Q: A phenylalanine juts from a helix in this site on a glucuronosyltransferase from Strongyloidea. How does an 80-residue minibinder sit around it?

The target sequence: MFRCRVTLLVLSLHSIDAYKFLVYSPIFGYSHTNFMGVIADTLTEAGHDVTVLMPIMDNEEAHKTGVKLTKKIIKTPPHPRVEEWMEQKSAMLSQMWTMQPSVFSLMQAVQNMSTSFAAQCEALITNDVLMKQLADEKFDVGIAEAF

The starting binder: MSDDRRRRRVFRVFANGGNFEFDSDDDDDDDYIFLRLAVVFPDGRVVFIPAEVPANDLDAFKEVLLELLERAVERNAKRS

Co-folded model of the target and the binder:
């Protein structure tokens, strides 16, 4: 047991390289933001250089980053189409209380959310100042949630 | 309104293990979050890491998650 612990420590020293991580965590729902924040803080705690890119897709949630240790947080404003969609989200959810659910209504809601993520991605990649800032960091790896 | 929303969560060990399911009609347990991470490298390669994580006890998987992320990075960094 003691020899195994020394071996694991030596292996950890060989496998612990500090990497530059970019964690992509759009702000649209706190459970997702909280989880991505735990990932970022876990990597920070392990000694990695972590930056969290947080496009604000829901202005009401903008203060809820889920990050407690990581200091490098880049928030970006919502695309106008995303902001409009998010304001309509509350109205749509209220109307769903009075509407009969259907497969067609659910498919349209999924399409609207996918369109919002695509619009926000477009806003990010067309922001030349931000893209140059991120490129200059020379990140080793990016992490995002795949839906 | 939210009647058809299912909150089934399945605990899955994604590191070479098979999938197994903690699901009980009596529990109606939503303690787990299904997560799929995309790990993206500068050359455009993407590695997907599926995870099933307890929603209220992320510390339980912290060390395993860190090891899997670091292994994925090390394996793919060597190919650049």
């Amino acid at each position: 047991m003691f020899r195994c612990r020394v071996t694991l420590l030596v292996l950890s020293l060989h496998s612990i390289d500090a990497y530059k991580f970019l964690v992509y965590s759009p702000i649209f729902g706190y459970s997702h933001t909280n989880f991505m924040g735990v990932i970022a803080d876990t990597l920070t705690e392990a000694g990695h250089d972590v930056t969290v890119l947080m496009p604000i897709m829901d202005n009401e949630e903008a203060h809820k980053t889920g990050v407690k240790l990581t200091k490098k947080i880049i928030k970006t404003p919502p695309h106008p189409r995303v902001e409009e969609w998010m304001e309509q989200k509350s109205a749509m959810l209220s109307q769903m209380w009075t509407m009969q659910p259907s497969v067609f209504s659910l498919m349209q809601a999924v399409q609207n959310m996918s369109t919002s993520f695509a619009a926000q991605c477009e806003a990010l990649i067309t922001n030349d100042v931000l893209m140059k800032q991120l490129a200059d960091e020379k990140f080793d790896v990016g992490i995002a949630e795949a839906f | 309104m939210s009647d058809d929303r299912r909150r089934r969560r399945v605990f899955r060990v994604f590191a070479n293990g098979g999938n197994f399911e903690f699901d009980s009609d009596d529990d109606d347990d939503d303690d787990y979050i299904f997560l799929r991470l995309a790990v993206v490298f500068p050359d455009g390669r993407v590695v997907f890491i599926p995870a099933e994580v307890p929603a209220n006890d992320l510390d339980a998987f912290k060390e395993v998650l860190l090891e899997l992320l670091e292994r994925a990075v090390e394996r793919n960094a060597k190919r650049s």

A: That residue, target Phe35, meets binder Leu35, Val53 and Leu58. The binder's second helix lies along the same target helix, while its first strand forms backbone hydrogen bonds with target Gly142, Ala144 and Ala146. Every structure and change in binding here is computed, and none is measured.

Q: What does K62A do in the binder's second helix?

A: The variant is a better predicted binder and becomes the running best. Alanine gives up the lysine's salt bridge to target Glu45 but still touches Thr42. The binder shifts, bringing its Leu37 against target Phe35 and its Glu70 against His48, so the smaller side chain may allow a closer fit.

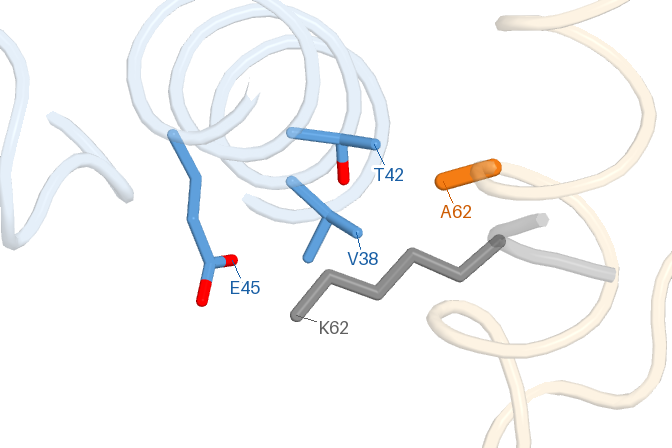
K62A is shown with the old side chain in gray, the new in orange, and target Val38, Thr42 and Glu45 in blue. These views use one predicted model apiece and draw its polar contacts as dashes; the discussion ignores those that don't recur across predictions.

Q: And A77K, further along that helix?

A: It is predicted to be advantageous and is kept. Alanine only grazes target Tyr19, whereas lysine lies against Tyr19 and Asp140 and forms a salt bridge with the latter. A long chain with a positive tip plausibly suits a ring beside an acid.

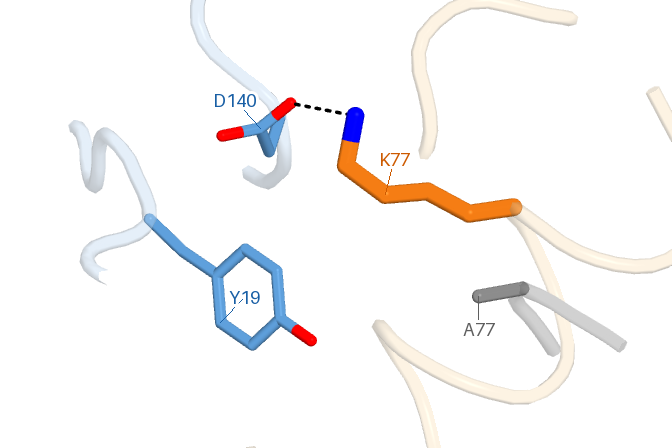
A77K is shown with target Tyr19 and Asp140.

Q: How does V40I fare in the first strand?

A: It is predicted to be tolerated, leaving the running best unchanged. The backbone hydrogen bond to target Gly142 persists, and the larger side chain adds contact with that glycine to no evident benefit.

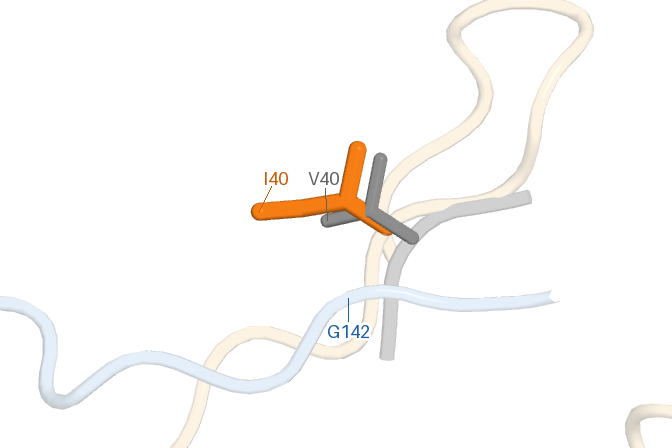
V40I is shown beside target Gly142.

Q: What if A38L accompanies V40I on that strand?

A: Predicted binding stays about level, and the pair is not adopted. Both positions keep their backbone bonds, to target Ala144 and Gly142. Leucine reaches target Ala146 as binder Phe48 loses its packing there, so one contact may simply replace another.

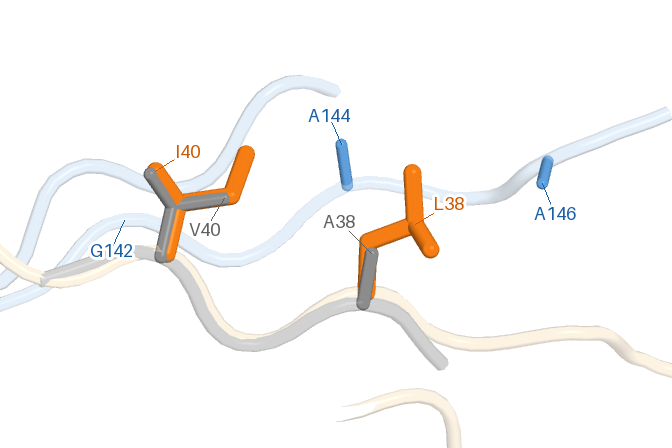
A38L and V40I are shown with target Gly142, Ala144 and Ala146.

Q: And A38L with L35P, in the loop before the strand?

A: This variant is a better predicted binder, and both mutations carry forward. Proline rests on target Phe35 as leucine did, and binder Leu38 again takes over from Phe48 at target Ala146. In the shifted pose, binder Ile33 reaches Phe35 and binder Ala62 reaches target Ile39. Proline may stiffen the loop helpfully, but it is not tested alone, so the gain belongs to the pair.

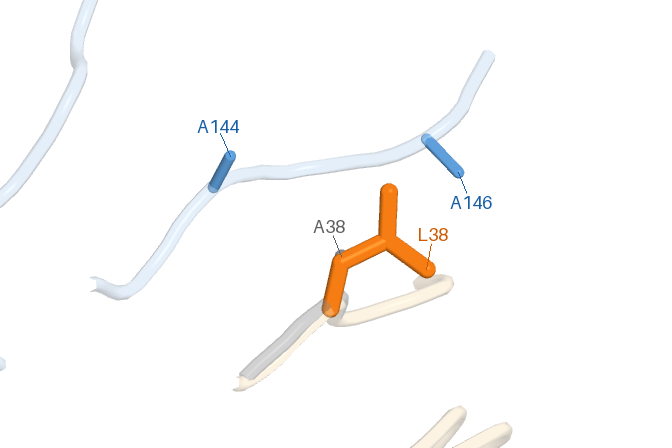
A38L is shown with target Ala144 and Ala146.

Q: What about E70M in the second helix?

A: It is predicted to be severely damaging and is dropped. Methionine touches target Tyr19, Phe21 and His48 but loses glutamate's hydrogen bond to that histidine. Elsewhere, binder Ile33 leaves target Phe35, and binder Ala62 leaves Val38 and Ile39. Together these losses seem to outweigh the new nonpolar contacts.

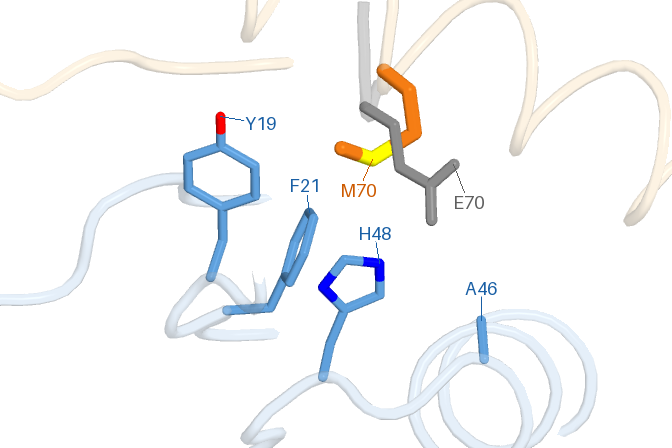
E70M is shown among target Tyr19, Phe21, Ala46 and His48.

Q: What happens next door with L69E?

A: The variant is a far poorer predicted binder and is discarded. Leucine nestles against target Phe21 and Ile143, while with glutamate no reliable complex emerges. The likely cause is the cost of burying a charge among hydrophobic side chains.

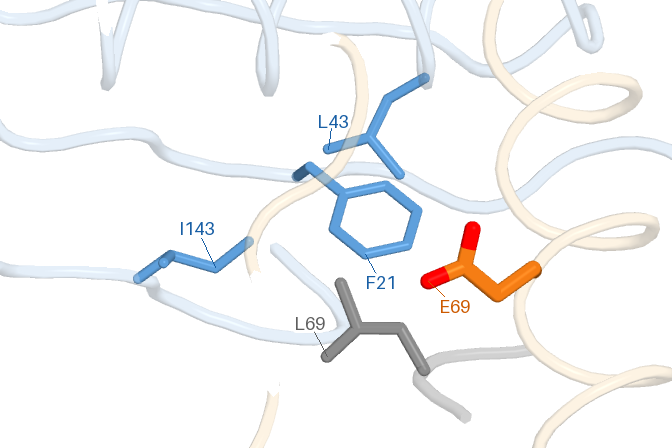
L69E is laid onto the earlier design's pose, with target Phe21, Leu43 and Ile143.

Q: Suppose F41W in the first strand joins E63Y and E70M in the helix?

A: The combination is predicted to be highly damaging and is set aside. Beforehand, binder Phe41 contacts target Val141, Glu63 skims target Thr42, and Glu70 bonds to target His48. The variant cannot be placed with confidence. E70M is already costly alone, so this says little about the other two mutations.

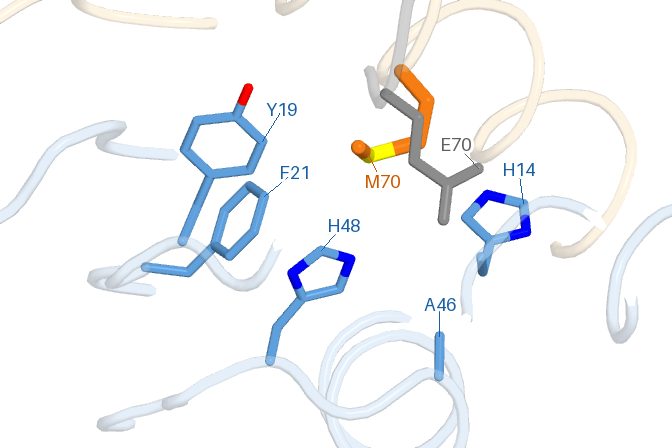
E70M is shown with target residues including Tyr19, Phe21 and His48.

Q: How does the helix respond to L66A?

A: The mutation is predicted to be tolerated, though it is not retained. Leucine spans target Thr42, Leu43 and Ala46, and alanine touches only Leu43. Bulk here appears dispensable despite its place in the interface.

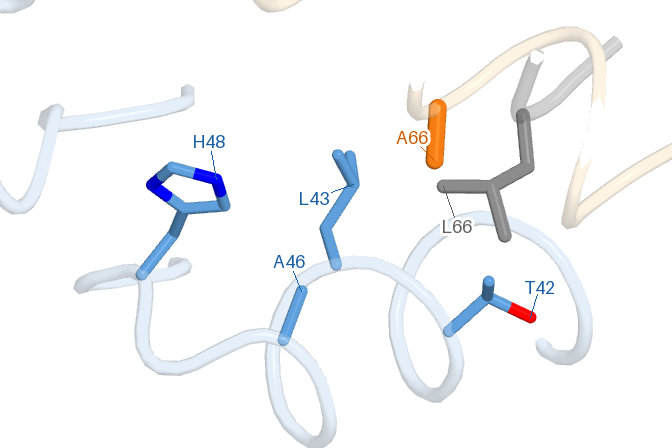
L66A is shown with target Thr42, Leu43, Ala46 and His48.

Q: And D59E with E70V, both in that helix?

A: Predicted binding is much the same, so the running best stands. Glutamate settles against target Val38, which aspartate scarcely reaches. Valine trades the hydrogen bond and packing at target His48 for contact with Tyr19. That bond therefore seems replaceable, although it is unclear whether valine is harmless or D59E compensates.

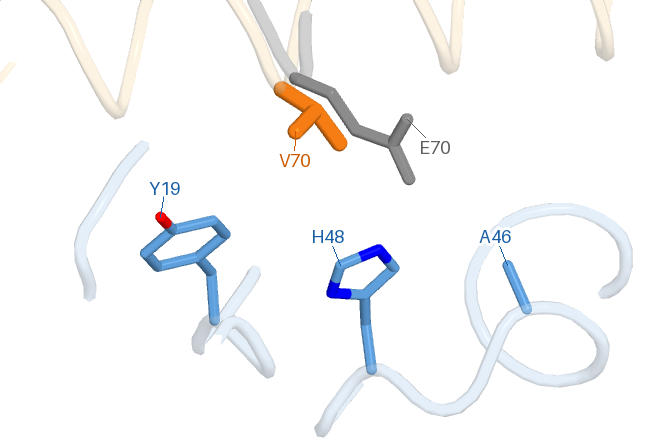
E70V is shown with target Tyr19, Ala46 and His48.

Q: What does F48K do in the second strand?

A: It gives a much poorer predicted binder and is rejected. Phenylalanine by now only brushes target Ala146, and lysine makes no lasting target contact. Yet the binder moves: despite new contacts with target Tyr24 and Leu43, its Ile33 and Pro35 leave target Phe35, and its Arg36 stops packing against Ala146. Binder Phe48 may support the fold that positions them.

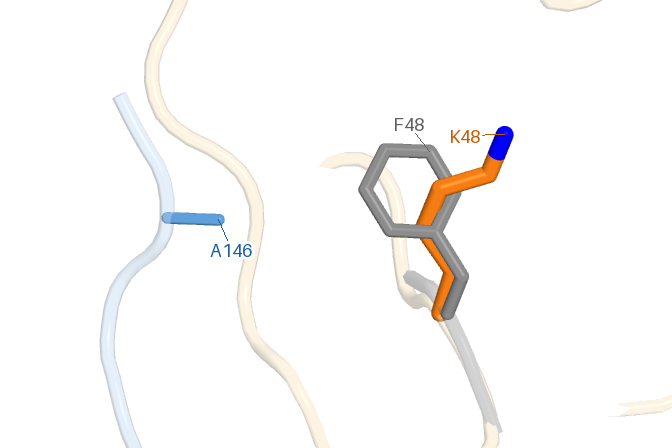
F48K is shown near target Ala146.

Q: What about I33E in the loop with E63R in the helix?

A: The pair is predicted to be very damaging and is not kept. Glutamate loses isoleucine's contact with target Phe35 and the pose shifts, while position 63 stays at the fringe of target Thr42. Losing nonpolar cover on the ring is a plausible cause, but neither mutation is isolated.

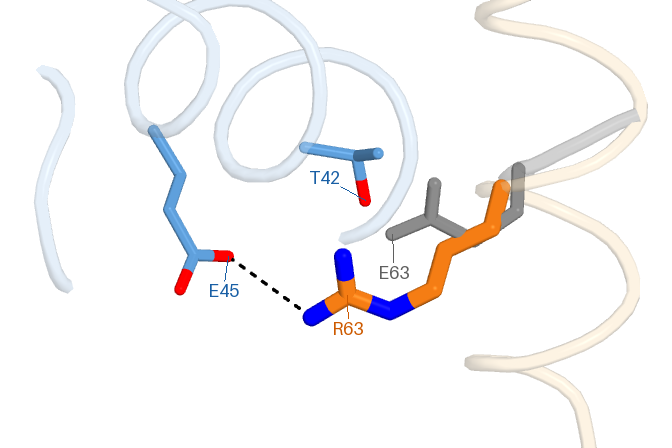
E63R is shown with target Thr42 and Glu45.

Q: How do R36T and V40I in the first strand fare with N76Y in the helix?

A: Together they are predicted to be advantageous, and the variant becomes the running best. Threonine preserves arginine's backbone bond and packing at target Ala146. Isoleucine keeps its bond to target Gly142 and adds packing there, and a shift brings binder Leu38 against target Ala144. Position 76 has no consistent target contact before or after. V40I alone makes little difference in an earlier background, and no single mutation can claim the gain.

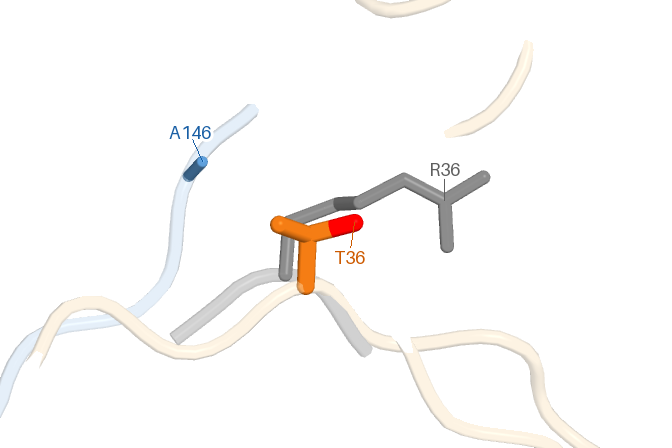
R36T is shown beside target Ala146.

Q: And D23E, in a binder loop?

A: It is predicted to be neutral and is left out. Neither acid holds a contact with the target, which fits a conservative change outside the interface.

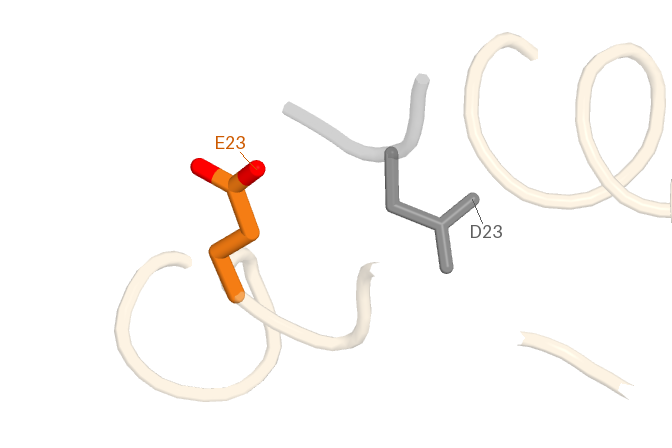
D23E is shown with the old binder laid onto the new pose and no target residue close enough to draw.

Q: What comes of F61L with E70N in the second helix?

A: The variant is a far poorer predicted binder and goes no further. In the running best, Phe61 lies against target Phe35 and Glu70 bonds to target His48. No dependable pose is found once both are shortened, so either change or both could be responsible.

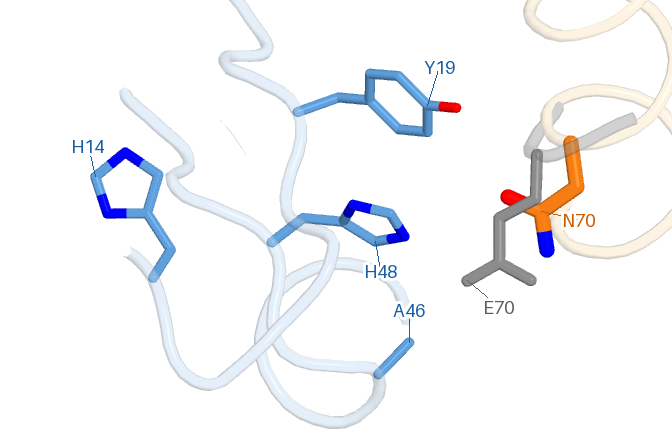
E70N is shown with target His14, Tyr19, Ala46 and His48.

Q: What about L69I in the same helix?

A: It yields a poorer predicted binder, so leucine stays. Isoleucine keeps target Phe21 and Ile143 but misses Leu43. As the pose adjusts, binder Val39 gains target Ile143 and binder Ala62 loses target Val38. Branching nearer the backbone probably fits this pocket less well.

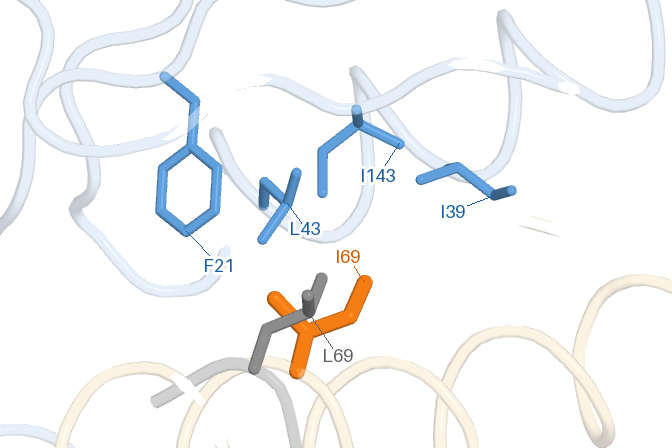
L69I is shown among target Phe21, Ile39, Leu43 and Ile143.

Q: And P35R, L37R and K77D, across loop, strand and helix?

A: They are predicted to be strongly damaging and are not adopted. Beforehand, binder Pro35 touches target Phe35, Leu37 touches target Phe35, Met36, Ile39 and Glu145, and Lys77 pairs with target Asp140. The variant has no trustworthy pose. The arginines would bring charge to a largely nonpolar patch and aspartate could repel Asp140, but their effects cannot be separated.

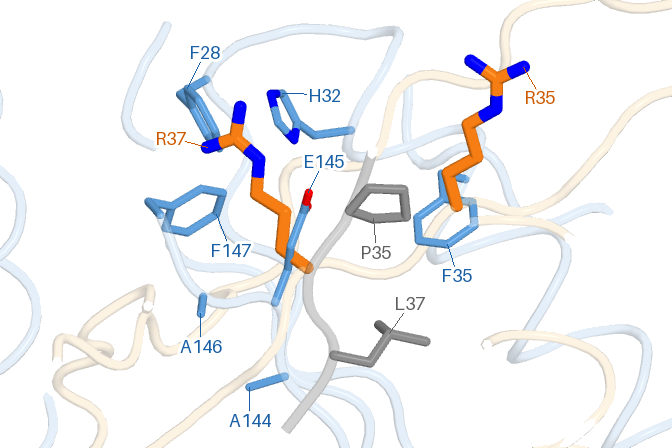
L37R and P35R are laid onto the earlier design's pose, with target residues including His32, Phe35 and Glu145.

Q: Which design is best overall?

A: The one carrying L35P, R36T, A38L, V40I, K62A, N76Y and A77K. It is a far better predicted binder than the start, with a confidently modelled interface.

Its sequence: MSDDRRRRRVFRVFANGGNFEFDSDDDDDDDYIFPTLLVIFPDGRVVFIPAEVPANDLDAFAEVLLELLERAVERYKKRS

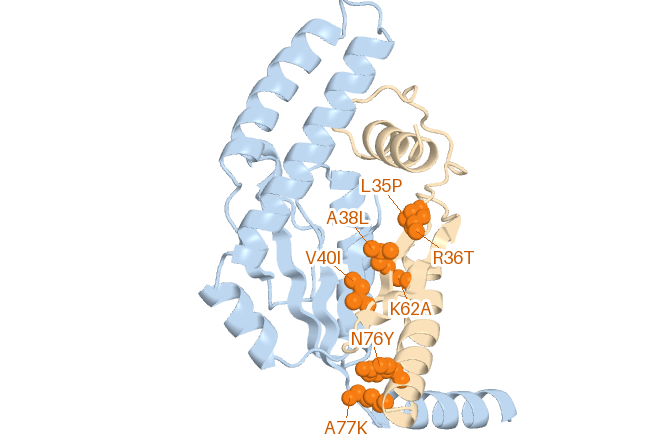
The final complex is shown with the target in pale blue, the binder in pale orange, and side chains that differ from the start as orange spheres.

Q: What does this target want from a binder?

A: The predictions favor a paired strand beside a largely hydrophobic helix face. Binder positions 36, 38 and 40 bond through their backbones to target Ala146, Ala144 and Gly142, and each accepts more than one side chain. Nonpolar binder residues Ile33, Pro35, Leu37, Leu58 and Phe61 surround target Phe35. Along the binder's helix, the predictions prefer a small residue at 62, leucine at 69, and lysine at 77 opposite target Asp140, while 66 can shrink. Glutamate at 70 suits target His48, though valine is tolerated alongside D59E.

They disfavor glutamate or isoleucine at 69, methionine at 70, and lysine in place of binder Phe48, however slight its target contact. Charges at 33, 35 and 37 and an acid at 77 also look best avoided, though that evidence comes only from combined mutations.